Client: The target is a glycolipid-binding domain-containing protein from Bacillaceae, possibly just one domain of it. Its site spans strands and loops, mixing tyrosines with charged, mostly acidic residues.

Target: MVVKVVWHNEELYGCEYLKLENKSENLVIQSTVIYVDEKKTNAHNVNYYVELDEHWRTKRFSINVDNIDSIELHTDGDGNWFNTDGESIYNLKGAIDIDISATPFSNSLPINRINWSINQIEHFHMVYISVPSLETKKVPQTYQYIRKEGELKYFKYRCYDYETIICVDSNGLVVDYPNAFSRIL

Starting minibinder: GRYRRLMRREVELLEELASRGIEGFREAVARFKELARQAMEAGGGASPELRAELERARAVVARYSHLLARRGDPEAFRLRDEIQEVIAEMS

Computed backbone of the complex, before any changes:
């Protein structure tokens, strides 16, 4: 199974191409994000790769910015994170999913990993990765499954005092993230 | 008192955060600051209308804060953590 998605960035001049594939027991995501920064002083080419198990638990990810800076981390799926040297990253402990700043793809991770009932609320921490700096931080987030309309599902997403309702398709990939991202393909 | 001090600290942190963003974010914080001043002057007597306006202003600020973080600003979540600590201390 191969799924291709294109997102338009509503806040910056930019877009994203993402490919999702089944490879044996794993899901593999390969994506390219191109955008001009808010002050229009620079442009960025961000390539990321995410490897998930069949249950949408992250196994590892890597991000390359402008073919210059990169980060790669891996995890056991139980909240323990490691760099490429196998050293534990204790300040990320407890987070299961990643959140990459330049894309709505990360929202699919908790949505697809958890078996949701209507109105169910889940609180967790994400490994937040800022691009282009590649700094990481553990960030609390909340999701609530609101409703399903045909093949579309709606989740209330909250991060600190910010909240919005995100719409995803049958693959749990974002169709509409109000004022942030919209789906071309 | 303590509430006024914490509210002033929240505004100070929001102004620092907004200085890293676009003009609209600074304008949103200026609006929140004015409503916070009115709420502090009213004490426990703030009208339902003033409280509603303050909450709407906070939502606009929250949206700008989140978008600044989504754009990769390296200080955004650090400052947002400090702001959340101040808010938690007020409650």
């Amino acid at each position: 199974m191969v799924v291709k998605v294109v997102w338009h960035n509503e806040e910056l001049y930019g877009c994203e191409y993402l490919k999702l594939e089944n490879k044996s027991e794993n899901l593999v995501i390969q994506s390219t994000v191109i955008y001009v920064d808010e002050k229009k002083t620079n442009a960025h080419n961000v390539n990321y790769y995410v490897e998930l198990d069949e249950h949408w638990r992250t196994k590892r990810f890597s991000i390359n910015v402008d073919n210059i800076d990169s980060i790669e981390l891996h995890t056991d799926g139980d909240g323990n994170w490691f760099n490429t040297d196998g050293e534990s990253i204790y300040n990320l402990k407890g987070a299961i999913d990643i959140d990459i700043s330049a894309t709505p793809f990360s929202n699919s991770l908790p949505i697809n990993r958890i078996n949701w009932s209507i109105n169910q609320i889940e609180h967790f921490h994400m490994v937040y990765i800022s691009v282009p700096s590649l700094e990481t931080k553990k960030v609390p987030q909340t999701y609530q499954y609101i409703r399903k309309e045909g093949e579309l599902k709606y989740f209330k997403y909250r991060c600190y005092d910010y909240e919005t309702i995100i719409c995803v398709d049958s693959n749990g990939l974002v169709v509409d993230y109000p004022n942030a991202f919209s789906r071309i393909l | 008192g303590r509430y006024r001090r914490l509210m002033r600290r929240e505004v100070e942190l929001l102004e620092e955060l907004a200085s890293r963003g676009i003009e609209g974010f600074r304008e949103a914080v200026a609006r929140f600051k004015e409503l916070a001043r009115q709420a502090m002057e009213a004490g426990g007597g703030a009208s339902p209308e003033l409280r509603a306006e303050l909450e709407r202003a906070r939502a606009v600020v929250a949206r700008y804060s989140h978008l600044l973080a989504r754009r990769g600003d390296p200080e955004a979540f650090r400052l947002r953590d400090e702001i959340q600590e101040v808010i938690a201390e007020m409650s």

Consultant: Every structure and outcome here is computed rather than measured, with binding predicted from how a model scores the interface.

Client: What does tyrosine in place of the binder's His66 do?

Consultant: That mutant ranks far lower. His66, on helix 3, nestles against target Tyr157, Cys159 and Tyr162 and hydrogen-bonds to Tyr177. Tyrosine yields no reliable pose, perhaps because it is too long.

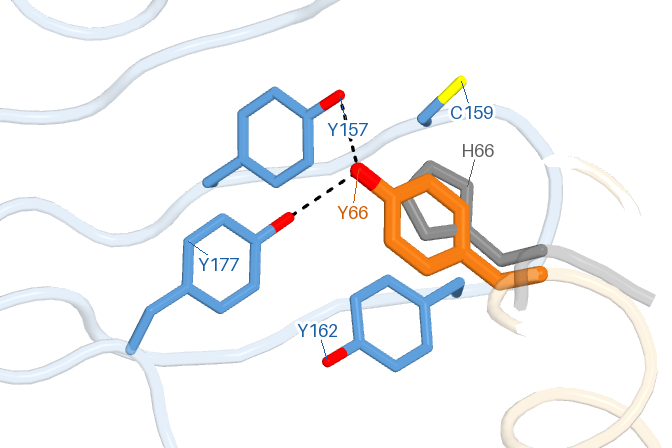
Tyrosine in place of His66 near target Tyr157 and Tyr162, with the old side chain gray, the new orange and the target blue. Only one of the repeated predictions is pictured each time, with dashes for its possible hydrogen bonds; only those that persist from model to model count as bonds in the text.

Client: Isoleucine in place of Val11, with phenylalanine in place of Leu67?

Consultant: A much poorer predicted binder, with no dependable placement. Leu67 rests against target Glu11, while Val11 has no lasting contact. The ring may crowd the interface, but either swap could be responsible.

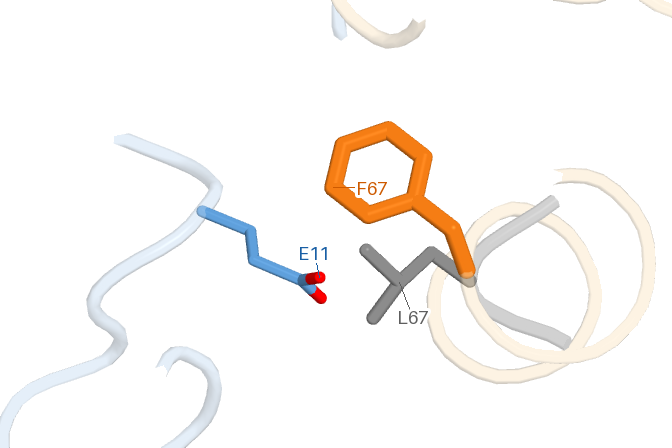
Phenylalanine in place of Leu67, beside target Glu11.

Client: Glutamate in place of Phe77?

Consultant: It ranks far higher and becomes the incumbent, the design that further swaps build on. Phe77, on helix 4, lies against target Tyr128, Lys137, Val139, Cys159 and Tyr160. Glutamate instead hydrogen-bonds to target Ser130, despite nearby Glu135, and binder Arg80 gains a salt bridge to target Asp161. Shedding the ring may let the helix settle differently.

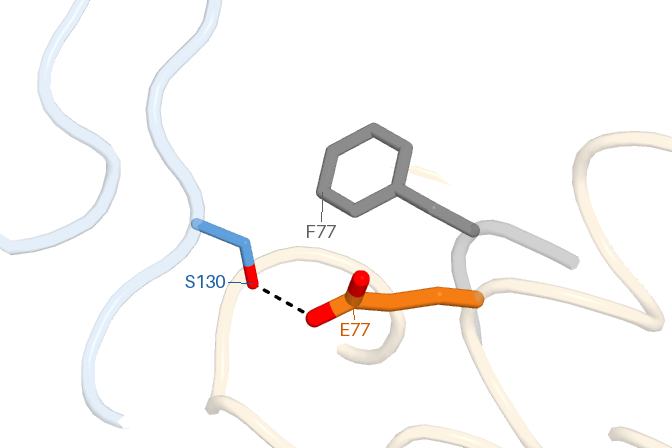
Glutamate in place of Phe77, beside target Ser130.

Client: Proline in place of Ile22, and phenylalanine in place of His66?

Consultant: Far inferior by the score. Ile22 only grazes target Glu38, and His66 meets target Cys159 and Tyr162. The mutant's position is uncertain, so contacts cannot say why.

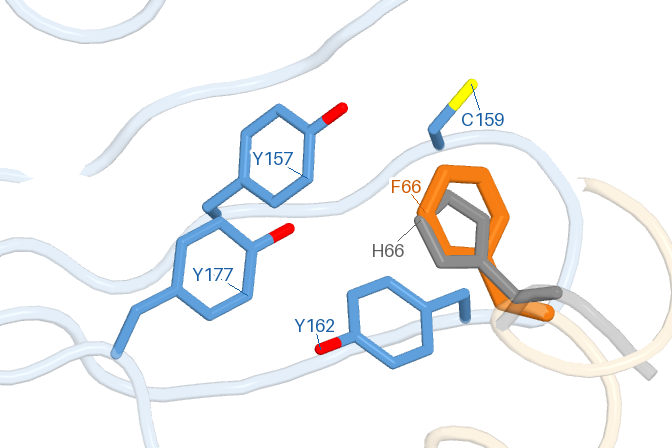
Phenylalanine in place of His66, near target Cys159 and Tyr162.

Client: Phenylalanine in place of His66 again, now with tyrosine in place of Arg80?

Consultant: This is a better predicted binder, and both swaps stay. Phe66 reaches target Tyr157 as well as Cys159 and Tyr162. Tyr80 trades the salt bridge with target Asp161 for packing against Tyr160. Aromatic rings plausibly suit this tyrosine-rich patch, though neither swap earns sole credit.

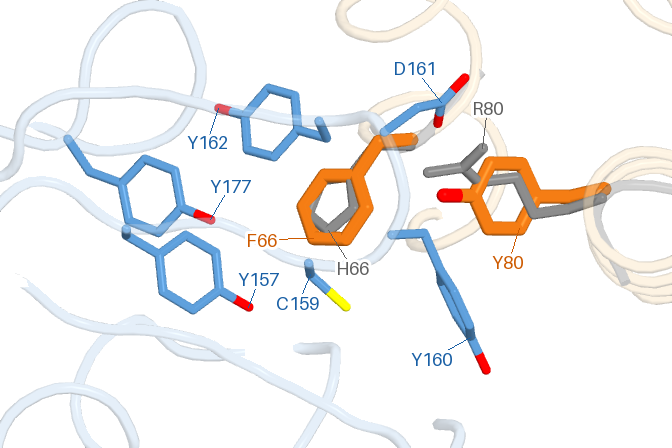
Phenylalanine and tyrosine in place of His66 and Arg80, near target Tyr157, Tyr160 and Tyr162.

Client: Arginine in place of Glu10, proline in place of Ile22, and glutamate in place of Val60?

Consultant: The mutant is predicted to bind more tightly and takes over as incumbent. None of the replaced residues has a steady contact. Now Arg10 brushes target Asp161, Pro22 brushes target Glu38, and Glu60 stays clear. Binder Arg58 gains a hydrogen bond to target Asp161's backbone. Reversing a charge near that acid may help. Pro22 and Phe66 fare badly as a pair earlier, so context seems to matter.

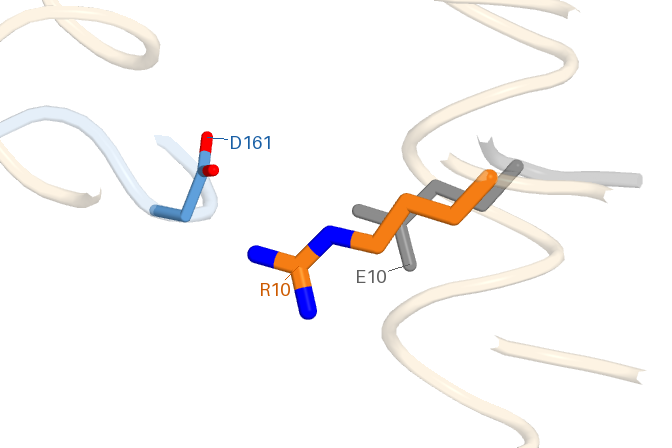
Arginine in place of Glu10, near target Asp161.

Client: Valine in place of Arg63, and asparagine in place of Gln84?

Consultant: It ranks much lower, without a trustworthy pose. Arg63 lies along target Tyr162 and Asn179; Gln84 meets target Tyr160 and hydrogen-bonds to Asp161. Shorter side chains may not reach.

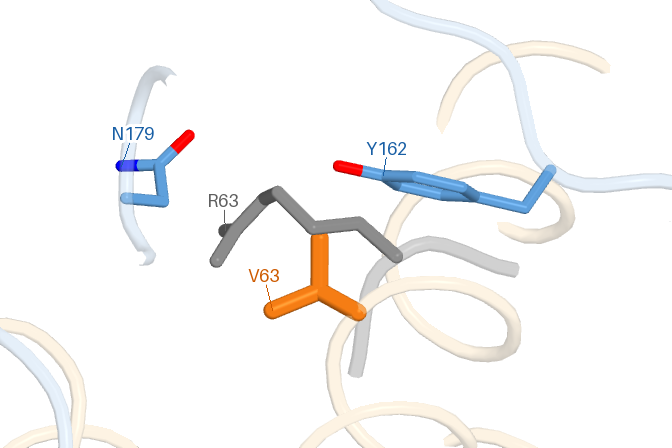
Valine in place of Arg63, near target Tyr162 and Asn179.

Client: Lysine in place of Arg58, tyrosine in place of Ala62, and phenylalanine in place of Gln84?

Consultant: Predicted binding is far weaker, and no clear complex emerges. All three original residues contact target Asp161, with Arg58 and Gln84 making hydrogen bonds. Large rings may crowd that loop.

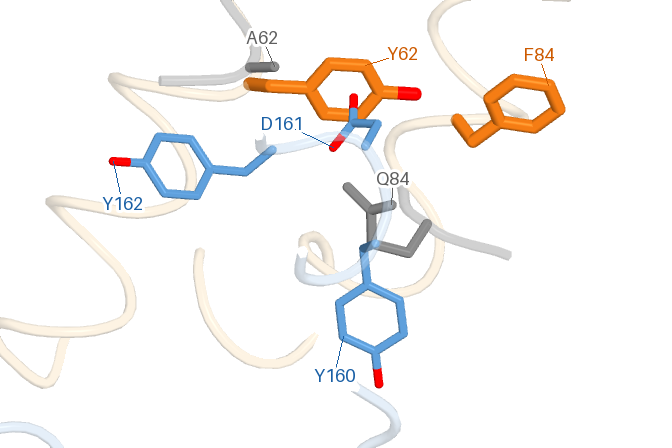
Tyrosine and phenylalanine in place of Ala62 and Gln84, around target Asp161.

Client: Histidine in place of Ala62, and glutamine in place of both Asp81 and Ile87?

Consultant: Greatly inferior by the score. His62 and Gln87 hydrogen-bond to target Asp161, where their predecessors simply pack. However, Asp81's salt bridge to target Lys137 goes, as does binder Arg58's hydrogen bond. The new bonds apparently fail to compensate.

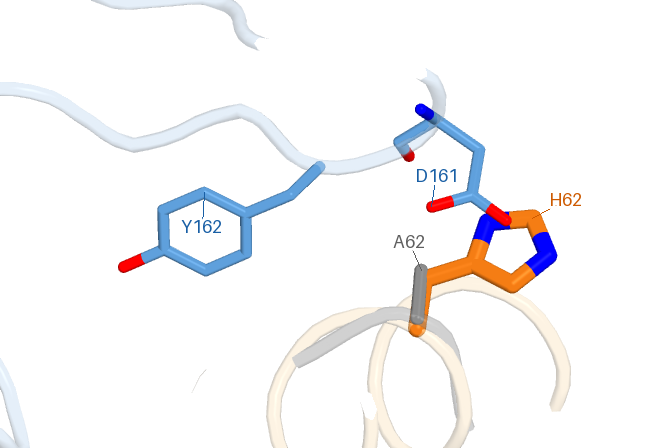
Histidine in place of Ala62, beside target Asp161 and Tyr162.

Client: Tyrosine in place of Arg10, isoleucine in place of Phe66, and valine in place of Arg70?

Consultant: A far poorer predicted binder, with no convincing pose. Arg10 contributes little contact, so likelier causes are losing Phe66's ring or Arg70's salt bridge to target Asp99.

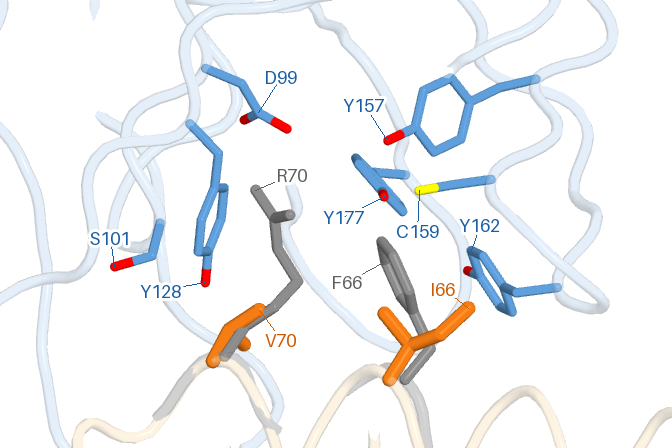
Isoleucine and valine in place of Phe66 and Arg70, near target Tyr162 and Asp99.

Client: Aspartate in place of Glu77?

Consultant: It ranks about level, so the incumbent stays. The shorter acid keeps the salt bridge Glu77 now makes with target Lys137 but loses the bond to Ser130, which seems dispensable.

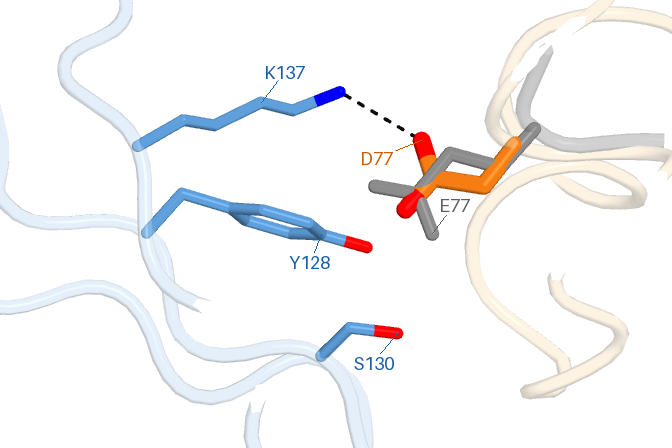
Aspartate in place of Glu77, near target Ser130 and Lys137.

Client: Glutamine in place of Glu89?

Consultant: The score is essentially unchanged, and Glu89 remains. Neither side chain steadily engages the target from this end of helix 4.

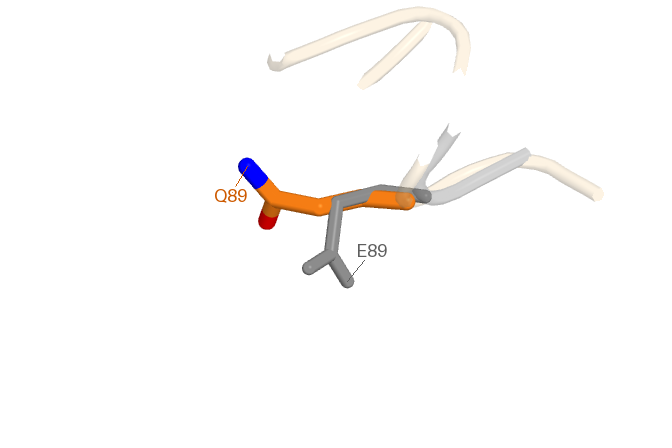
Glutamine in place of Glu89, with no target residue nearby.

Client: Leucine in place of Phe66, and tyrosine in place of Arg71?

Consultant: This is predicted to bind much more weakly. Leu66 retains only target Tyr162. Binder Arg71, in a loop, forms salt bridges with target Glu11 and Glu38; tyrosine exchanges them for a hydrogen bond to target Asn9 and more packing. Binder Arg70 also loses target Asp99. Lost charge pairing and lost aromatic contact may both count.

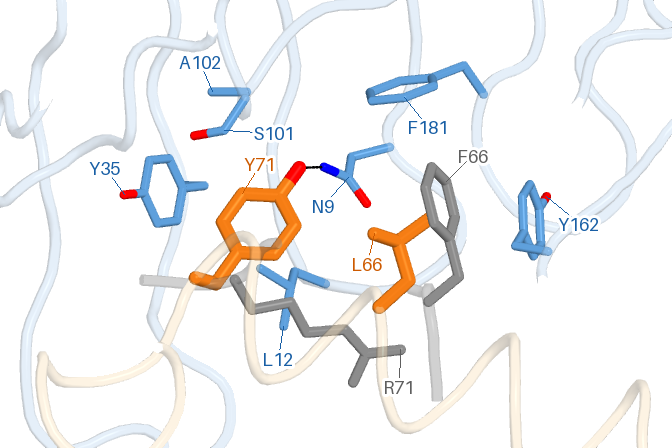
Leucine and tyrosine in place of Phe66 and Arg71, near target Tyr162 and Asn9.

Client: Valine in place of Phe66, histidine in place of Arg71, and phenylalanine in place of Gly72?

Consultant: It ranks far lower. Val66 loses target Tyr157 and Cys159, and His71 forms no salt bridges. Where Gly72 skims target Val131 and Pro132, Phe72 covers both, plus target Leu12, Tyr35 and Ala102, without rescuing the mutant.

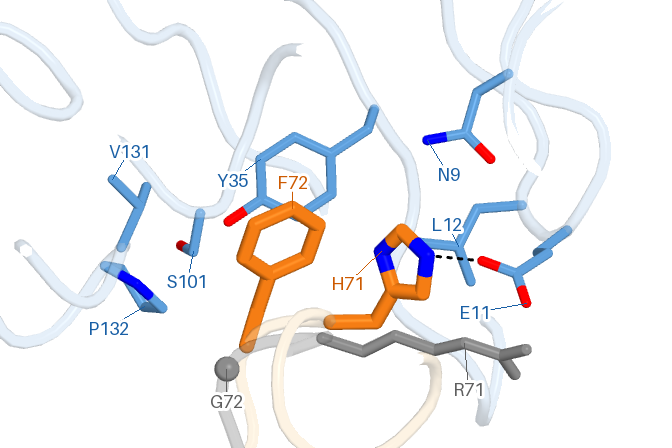
Histidine and phenylalanine in place of Arg71 and Gly72, near target Glu11 and Val131.

Client: Lysine in place of Arg70, methionine in place of Gly72, and threonine in place of Glu77?

Consultant: By the score, far inferior. Lys70 still pairs with target Asp99 but loses Tyr128, Thr77 drops glutamate's polar bonds, and Met72 adds packing around target Val131. Arginine's broad tip or glycine's backbone freedom may matter.

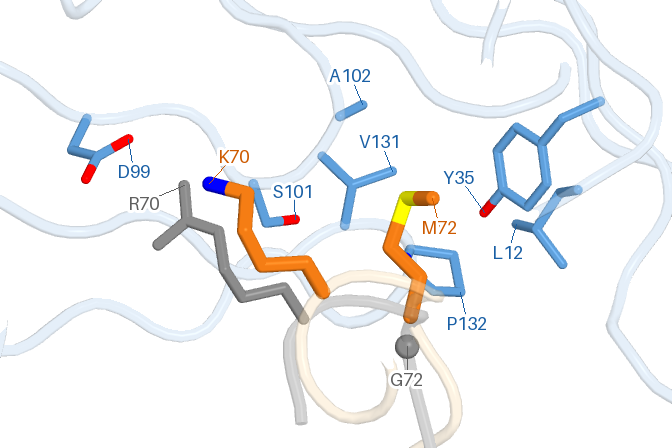
Lysine and methionine in place of Arg70 and Gly72, near target Asp99 and Val131.

Client: Phenylalanine in place of Arg63, serine in place of Leu67, and methionine in place of Gly72?

Consultant: A much poorer predicted binder. Phe63 keeps arginine's partners, Ser67 trades packing against target Glu11 and Asn179 for a hydrogen bond to Glu11, and Met72 again adds contact. That explains little, but every mutant replacing Gly72 falls, hinting that the loop needs glycine.

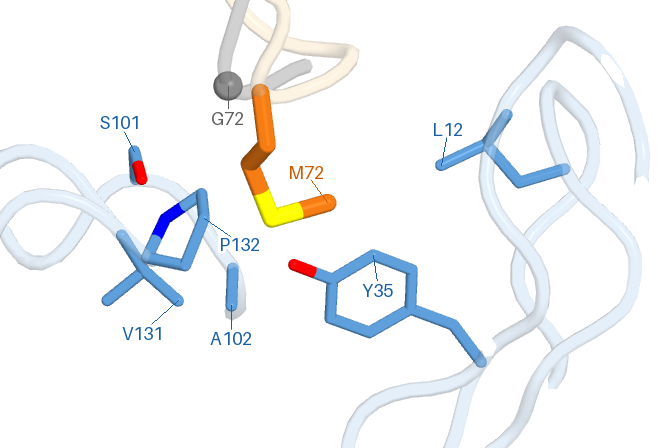
Methionine in place of Gly72, near target Tyr35 and Pro132.

Client: Valine in place of Glu77?

Consultant: Predicted binding is about the same, and the incumbent stands. Valine scarcely reaches glutamate's partners, target Ser130 and Lys137, while binder Arg70 gains hydrogen bonds with target Ile100 and Ser101. The earlier gain here therefore probably owes more to removing phenylalanine than to adding charge.

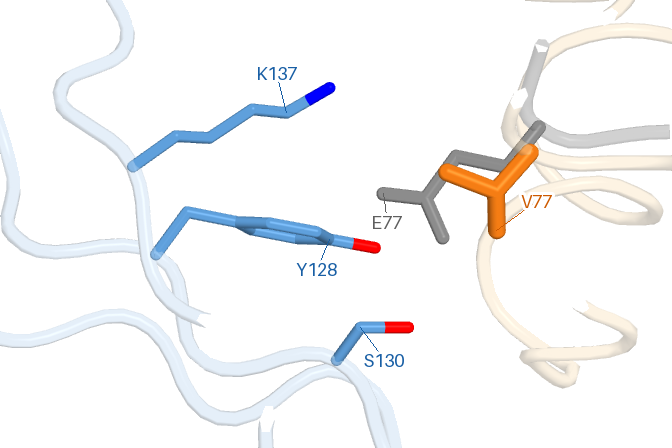
Valine in place of Glu77, near target Ser130 and Lys137.

Client: Valine in place of Arg70, and proline in place of Arg71?

Consultant: That ranks much lower. Val70 still meets target Tyr128, but Pro71 makes only glancing contact. Both arginines' salt bridges vanish, and a new one from binder Arg63 to target Glu11 seems insufficient.

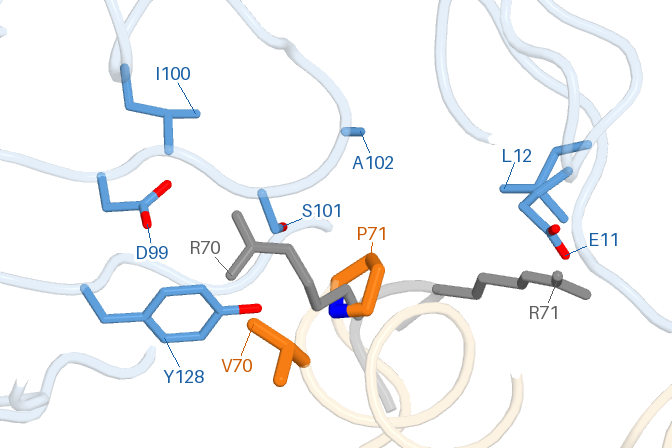
Valine and proline in place of Arg70 and Arg71, near target Asp99, Tyr128 and Glu11.

Client: Which design is best overall?

Consultant: The incumbent with Arg10, Pro22, Glu60, Phe66, Glu77 and Tyr80, which ranks far higher than the start and has a confidently predicted interface.

Its sequence: GRYRRLMRRRVELLEELASRGPEGFREAVARFKELARQAMEAGGGASPELRAELERARAEVARYSFLLARRGDPEAERLYDEIQEVIAEMS

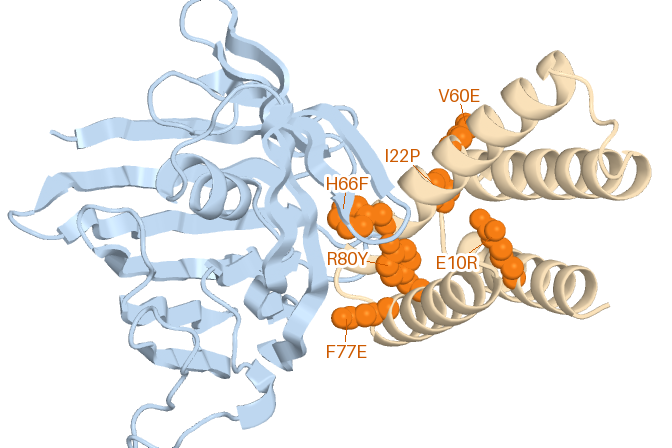
The final complex, with the target pale blue, the binder pale orange and changed side chains as orange spheres.

Client: What does this target want from a binder?

Consultant: The predictions favor aromatic packing flanked by charge pairs, though most evidence comes from combined swaps. Binder Phe66 suits target Tyr157, Cys159 and Tyr162, and binder Tyr80 suits target Tyr160. Arginines at 70 and 71 meet target Asp99, Glu11 and Glu38, and an acid at 81 meets target Lys137. Around target Asp161, they favor a small residue at binder position 62 and hydrogen-bond donors at 58 and 84, with binder Arg63 and Leu67 packing nearby.

Position 77 accepts glutamate, aspartate or valine. The predictions discourage phenylalanine there, tyrosine or aliphatic residues at 66, and probably bulk at 72, even when it adds contacts.